Student: A phenylalanine hangs at the very tip of this target, an OmpA family protein from Vibrio tritonius. How does a minibinder fit around it?

The target is: MIKPTLKLALVLTCLGATTSFANTNLSGLQTQKHIQYSSEQYMYNQYEMVKNTFYKFDVSFIKHKEVNIVVPTDYGFKTGKSDLTRPLRDKLKLLSEFLNQYPESYVQIHGNTDNVGNADYNMMLSQSRADAVKEILAINHVNERRIETFAEGEELPRCSNSTSAGRECNRRVEITILLEQPQDF

The starting binder is: MARLSKSEMPAYVALLRARRALRRGTPPDPADVAAIRRHFATFRPRNPASRSLYAYYRRYRRYFPP

Structure prediction before any mutation:
Amino acid sequence: MIKPTLKLALVLTCLGATTSFANTNLSGLQTQKHIQYSSEQYMYNQYEMVKNTFYKFDVSFIKHKEVNIVVPTDYGFKTGKSDLTRPLRDKLKLLSEFLNQYPESYVQIHGNTDNVGNADYNMMLSQSRADAVKEILAINHVNERRIETFAEGEELPRCSNSTSAGRECNRRVEITILLEQPQDF
Amino acid sequence: MARLSKSEMPAYVALLRARRALRRGTPPDPADVAAIRRHFATFRPRNPASRSLYAYYRRYRRYFPP
């Protein structure tokens, strides 16, 4: 079952003057001005804000409930490193401000590489890069319990590794904003 | 994580894969489980990287009993 419904309403009420609550599920909910947000509308509003900030990247609204941001690692990181570039740090600061306006959502960060080099090293590198993104969000006051990181290494390609363009496509960090809480296993 | 030695990297990678499998509701790869068990059977942390690796292992150790 969808759990954030009443929290979404409370958060939007605390933000106050903008007047908008979503239905927090498909059944309808309380509003500040009798306007209800659904979980879908809550996520779609974030999609619109994110798409404007990351307009040069692949930003998509997936399954009517998730915002996915594809960040090329060549843009965001120095070759073979997990240090963030200044442009990515600046965009992540803005993303953190959006996330703080929508405290009911969660973030998954997936590091990905192409298939060049040592597979174990690529797995480690992908985790380090996802963690570096998480760290910037946390420094900018996104609660760390909202953020879950994953290393994919070279194991989840989106594009063919047989071409230069395909390898560039695979060298990415994916940031997904969604309503599923992190789990401790 | 602090810089891992070449001998520690396989255990760390096995932990990353195993945690990812558990999060997705699937059994971890037996090879990764075996690598984790083998590495931590006699493990004693000796430096910041080893301590960080051990802390990560402890978080999920119920899935990798000795």
């Amino acid at each position: 079952m969808i759990k954030p419904t009443l929290k979404l309403a409370l958060v939007l009420t605390c933000l106050g003057a903008t007047t908008s609550f979503a239905n927090t599920n498909l059944s309808g909910l309380q509003t500040q001005k009798h306007i209800q947000y659904s979980s879908e509308q809550y996520m779609y509003n974030q999609y619109e804000m994110v798409k404007n900030t990351f307009y040069k990247f692949d930003v998509s609204f997936i399954k009517h409930k998730e915002v996915n941001i594809v960040v090329p690692t060549d843009y965001g990181f120095k070759t073979g490193k997990s240090d963030l570039t200044r442009p990515l740090r600046d965009k992540l600061k803005l993303l953190s401000e959006f996330l703080n306006q929508y405290p009911e959502s969660y973030v998954q960060i997936h590091g990905n590489t192409d298939n060049v080099g040592n597979a174990d090293y690529n797995m480690m590198l992908s985790q380090s890069r996802a963690d570096a993104v998480k760290e910037i969000l946390a420094i900018n006051h996104v609660n760390e319990r909202r953020i879950e990181t994953f290393a994919e290494g070279e194991e989840l390609p989106r594009c063919s590794n047989s071409t230069s363009a395909g390898r560039e496509c695979n060298r990415r960090v994916e940031i997904t904003i969604l309503l599923e809480q992190p789990q401790d296993f | 994580m602090a810089r891992l030695s070449k001998s520690e990297m396989p255990a760390y990678v096995a932990l990353l894969r195993a945690r990812r499998a558990l999060r997705r509701g699937t059994p971890p790869d037996p090879a990764d489980v075996a690598a984790i068990r083998r590495h931590f059977a006699t493990f004693r942390p000796r430096n910041p990287a080893s301590r960080s690796l051990y802390a990560y292992y402890r978080r999920y150790r119920r899935y990798f009993p000795p």

Tutor: The binder's first and third helices meet that ring, F185, and the first also lies along a target helix and acidic residues nearby. Residues numbered above 100 are the target's; the rest are the binder's. All structures and outcomes here are computed predictions, and real binding may differ.

Student: What do Y12→L and R19→E do?

Tutor: Predicted affinity is much lower. Y12 rested on M124, and R19 formed a salt bridge with E148. The variant has no reliable placement, but glutamate would plausibly repel E148.

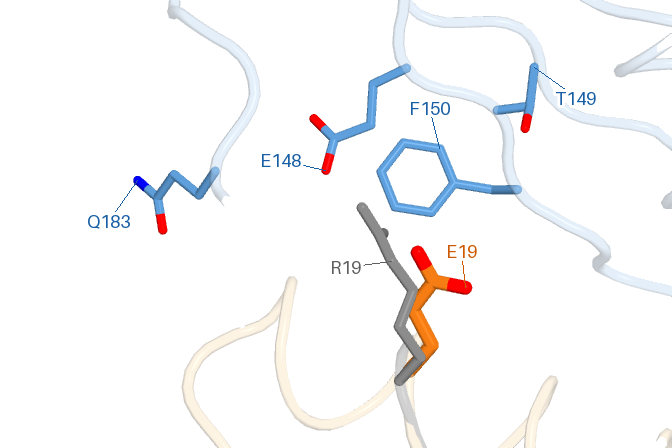
R19→E overlaid on the earlier pose near E148 and F150, with the old side chain gray, the new orange and target residues blue. The close-ups each come from a single predicted structure, whose polar contacts are dashed; the text counts only contacts that most of the models share.

Student: And R20→H with R23→K?

Tutor: Again, far lower predicted affinity. R20 paired with E152 and E155, while R23 paired with E148 and E180 and lay against F150. Shorter side chains may not reach these partners, though the new pose is too uncertain to tell.

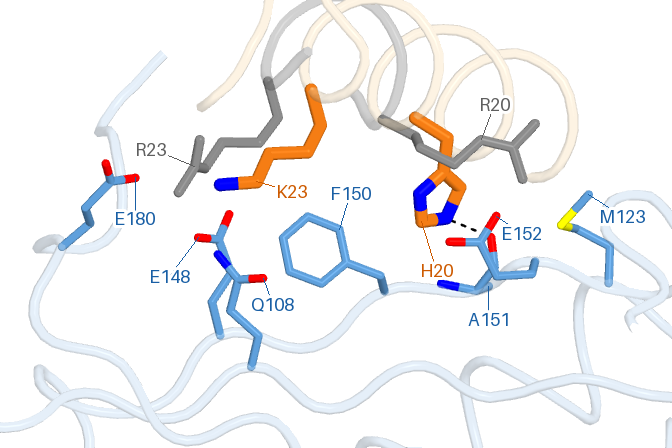
R20→H and R23→K near E148, F150 and E152.

Student: What about M9→I and L16→I?

Tutor: Predicted affinity is lower. M9 touched D120, Y121 and M124; L16 touched M123 and Q127. No dependable pose emerges. Isoleucine branches close to the backbone, which may fit poorly between helices.

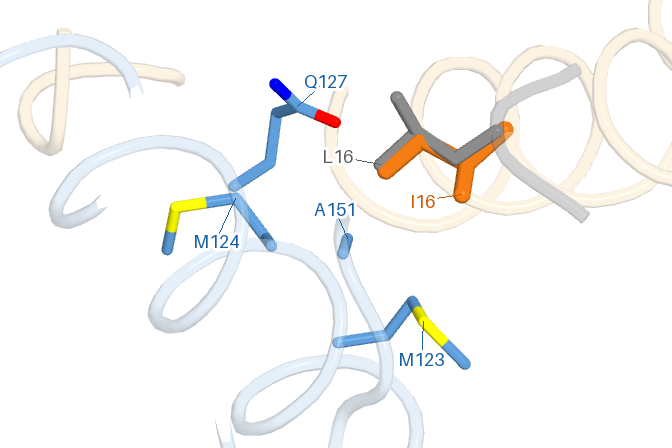
L16→I beside M123 and Q127.

Student: L16→V with L22→N?

Tutor: That round gives much lower predicted affinity and an uncertain pose. Valine shortens the reach toward M123, and polar asparagine replaces a leucine lying against F185. Either could be responsible.

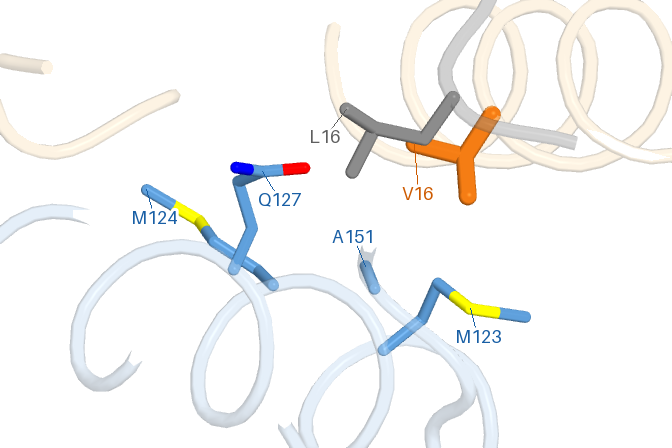
L16→V facing M123 and Q127.

Student: M1→F and R20→L?

Tutor: Predicted affinity is higher, so this becomes the working design. L20 rests against E152 and E155, giving up arginine's salt bridges and its hydrogen bond to the A151 backbone. The binder shifts, bringing L16 onto A151 and V13 onto M124. Position 1 has no stable contact either way, so closer helix packing may be the reason, though neither swap is isolated.

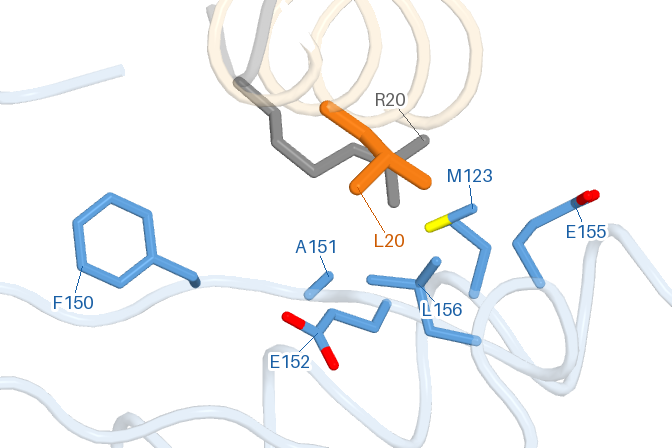
R20→L beside A151, E152 and E155.

Student: L22→A and Y63→K?

Tutor: Both are kept, because predicted affinity is higher. Each position still touches F185, although Y63's hydrogen bond to D184 goes. R19 now also lies against F185, perhaps because the ring has more room.

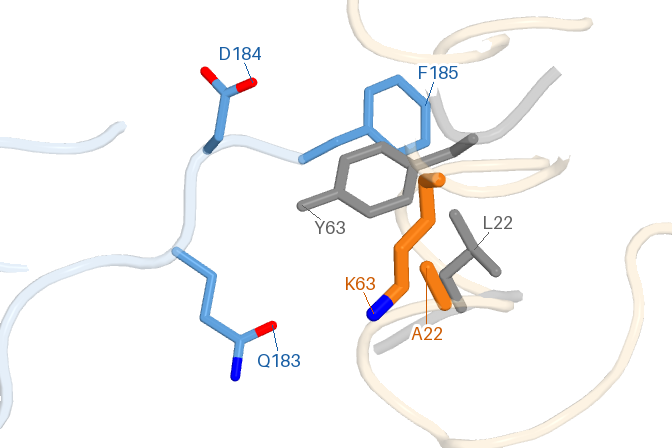
L22→A and Y63→K around D184 and F185.

Student: V13→M with L15→I?

Tutor: This pair has far lower predicted affinity. M13 keeps valine's neighbors, D120, M123 and M124, and I15 meets F185 more fully. But L16 leaves A151 and L20 leaves E152, suggesting that bulkier methionine may wedge the helix outward.

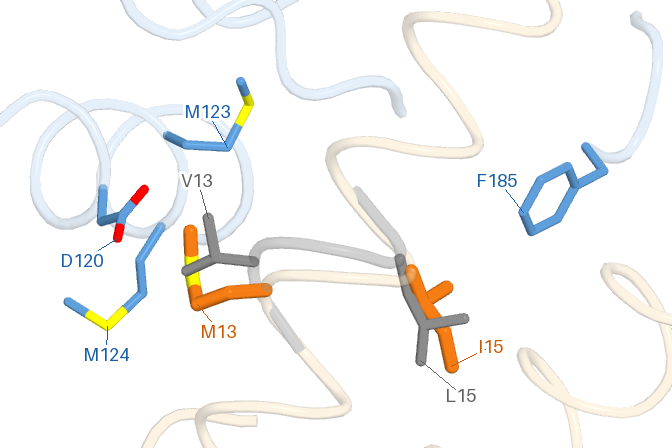
V13→M and L15→I with D120, M123, M124 and F185.

Student: S5→T and Y56→I?

Tutor: Predicted affinity is higher, making this the working design. Position 5 stays out of steady contact, and I56 only grazes Q127 and F185, where tyrosine pressed on F185. The gains appear elsewhere: F1 settles onto Y121 and L125, and S52 hydrogen-bonds to D131. Removing the tyrosine ring may let the binder reseat.

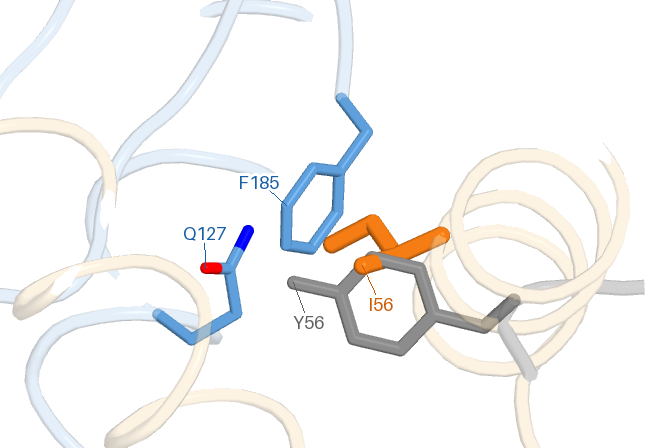
Y56→I near Q127 and F185.

Student: P28→F and R62→P?

Tutor: They leave predicted affinity much lower. Neither position holds the target before or after, yet F1 loses Y121 and L125, and R19 loses F185. The effect is probably structural: proline can disrupt the third helix, and removing P28 may loosen its loop.

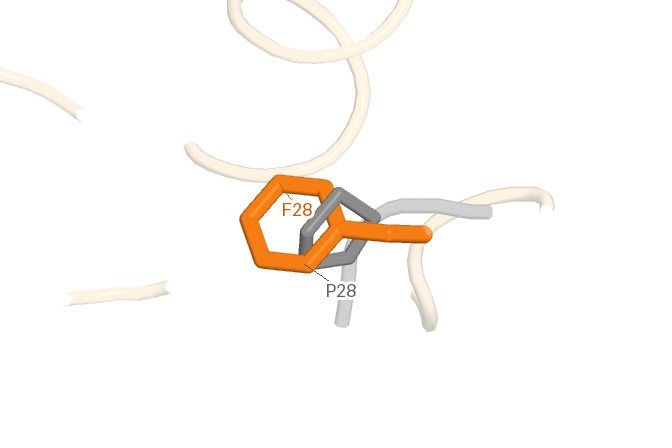
P28→F, with no target residue close enough to draw.

Student: M9→A and K63→A?

Tutor: The result is lower predicted affinity. A9 no longer reaches M124, and position 63 loses its faint contact with D184. Both less nonpolar packing and the missing positive charge could contribute.

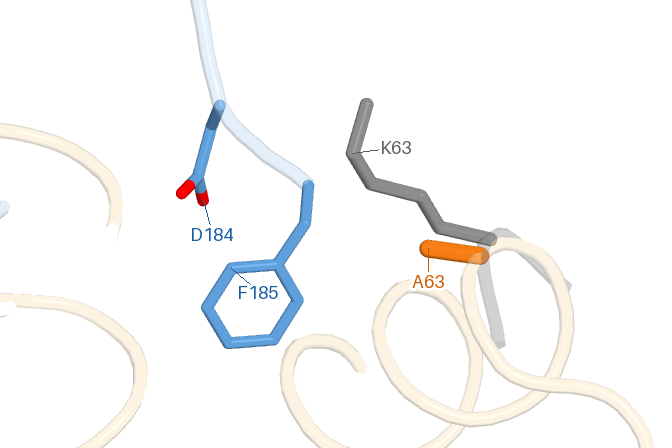
K63→A near D184 and F185.

Student: R19→N with F64→W?

Tutor: Predicted affinity is far lower. R19 paired with E148, hydrogen-bonded to the backbones of T149 and F185, and lay against F150 and F185. Short, neutral asparagine keeps none of this. W64 also loses phenylalanine's contact with F185, so both swaps are suspect.

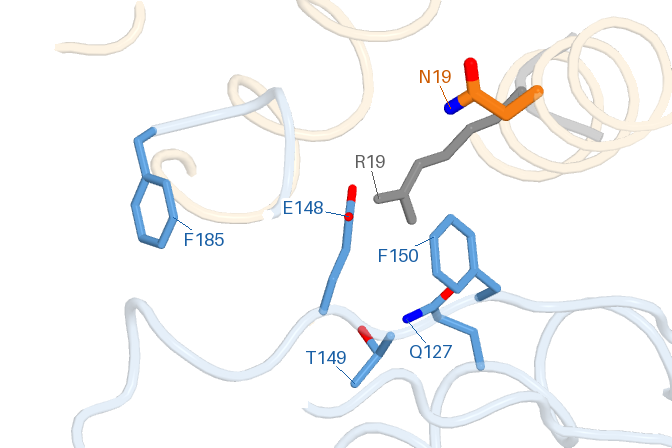
R19→N among E148, T149, F150 and F185.

Student: And M9→A paired with R62→P?

Tutor: Much lower predicted affinity follows. A9 does touch M124 this time, and position 62 remains off the interface, but Y12 loses M124 and R19 loses F185. Since M9→A cost less alongside K63→A, proline in the helix looks the likelier cause.

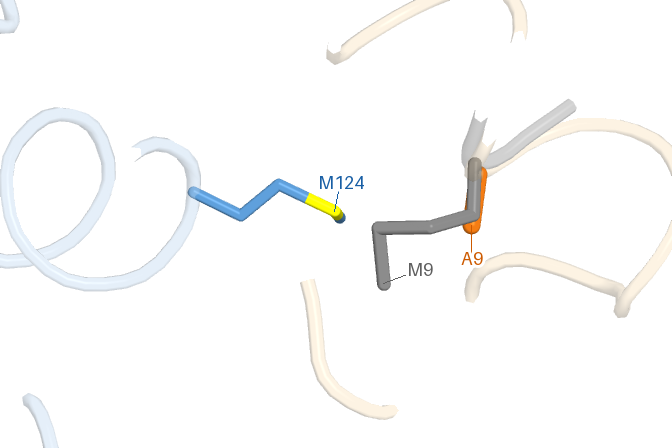
M9→A beside M124.

Student: A22→S and R24→K?

Tutor: Predicted affinity is essentially unchanged, and the working design stands. Serine touches F185 as alanine did, and lysine brushes L156 as arginine did. Both swaps are conservative, which may explain the tolerance.

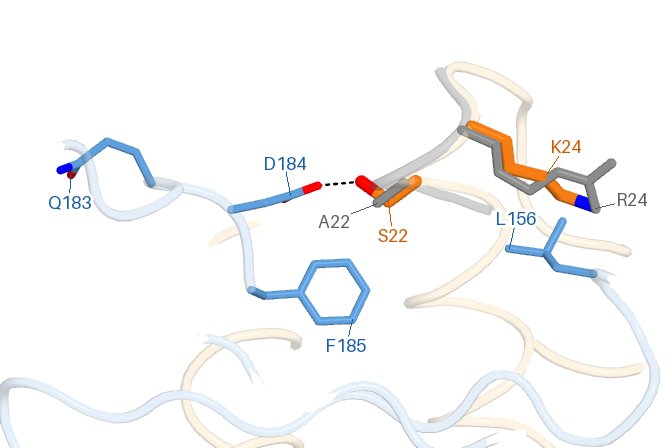
A22→S and R24→K near F185 and L156.

Student: L4→A with L16→I?

Tutor: Predicted affinity ends up far lower. A4 gives up a light touch on M124. I16 keeps M123, Q127 and A151, while R23 slips off E152. These small changes hardly explain the loss, but every round that replaces L16 fares worse, hinting that leucine's shape matters.

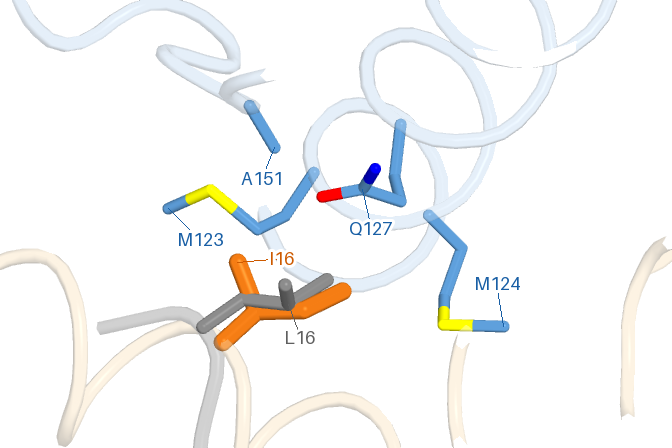
L16→I against M123, Q127 and A151.

Student: F1→H and A22→L?

Tutor: Here predicted affinity is much lower. F1 covered Y121, M124, L125 and S128; the more polar histidine finds no stable contact. L22 loses alanine's contact with F185, and R19 parts from E148 and F185. An uncovered nonpolar patch and crowding near F185 are both plausible causes.

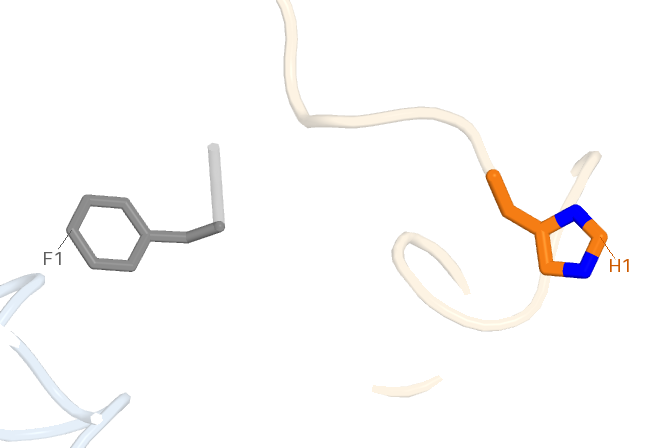
F1→H, with the old binder overlaid on the new pose and no target residue close enough to draw.

Student: Which design is best overall?

Tutor: The one from round eight, carrying M1→F, S5→T, R20→L, L22→A, Y56→I and Y63→K. Its predicted affinity is far higher than the start's, and its interface is confidently modelled.

Its sequence is: FARLTKSEMPAYVALLRARLAARRGTPPDPADVAAIRRHFATFRPRNPASRSLYAIYRRYRRKFPP

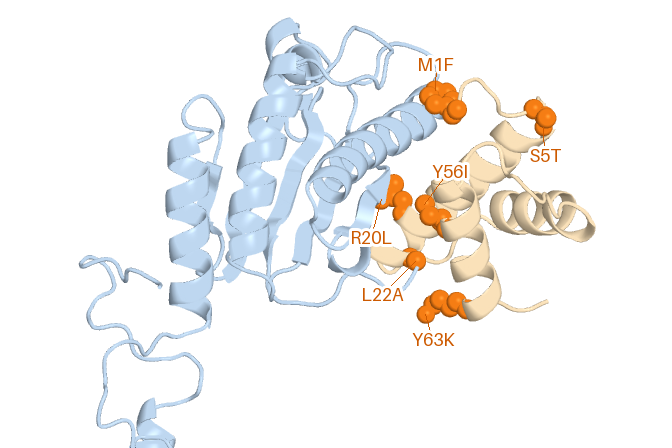
The final complex, target pale blue and binder pale orange, with side chains that differ from the start as orange spheres.

Student: So what does this target want from a binder?

Tutor: Swaps come in pairs, so individual preferences are inferences. The predictions favor a nonpolar face along the target helix around M123 and M124: phenylalanine at 1, methionine at 9, tyrosine at 12, compact valine at 13 and leucine at 16, with leucine at 20 beside E155.

They also favor long, positive side chains toward the acidic residues, especially R19 at E148, with R23 at E152, R17 at D120 and R59 at E148. Around F185, they prefer a small residue at 22, with aromatic Y60 and F64 alongside.

They disfavor a short or acidic residue at 19, branching near the backbone at 16, extra bulk at 13 or 64, and proline in the third helix.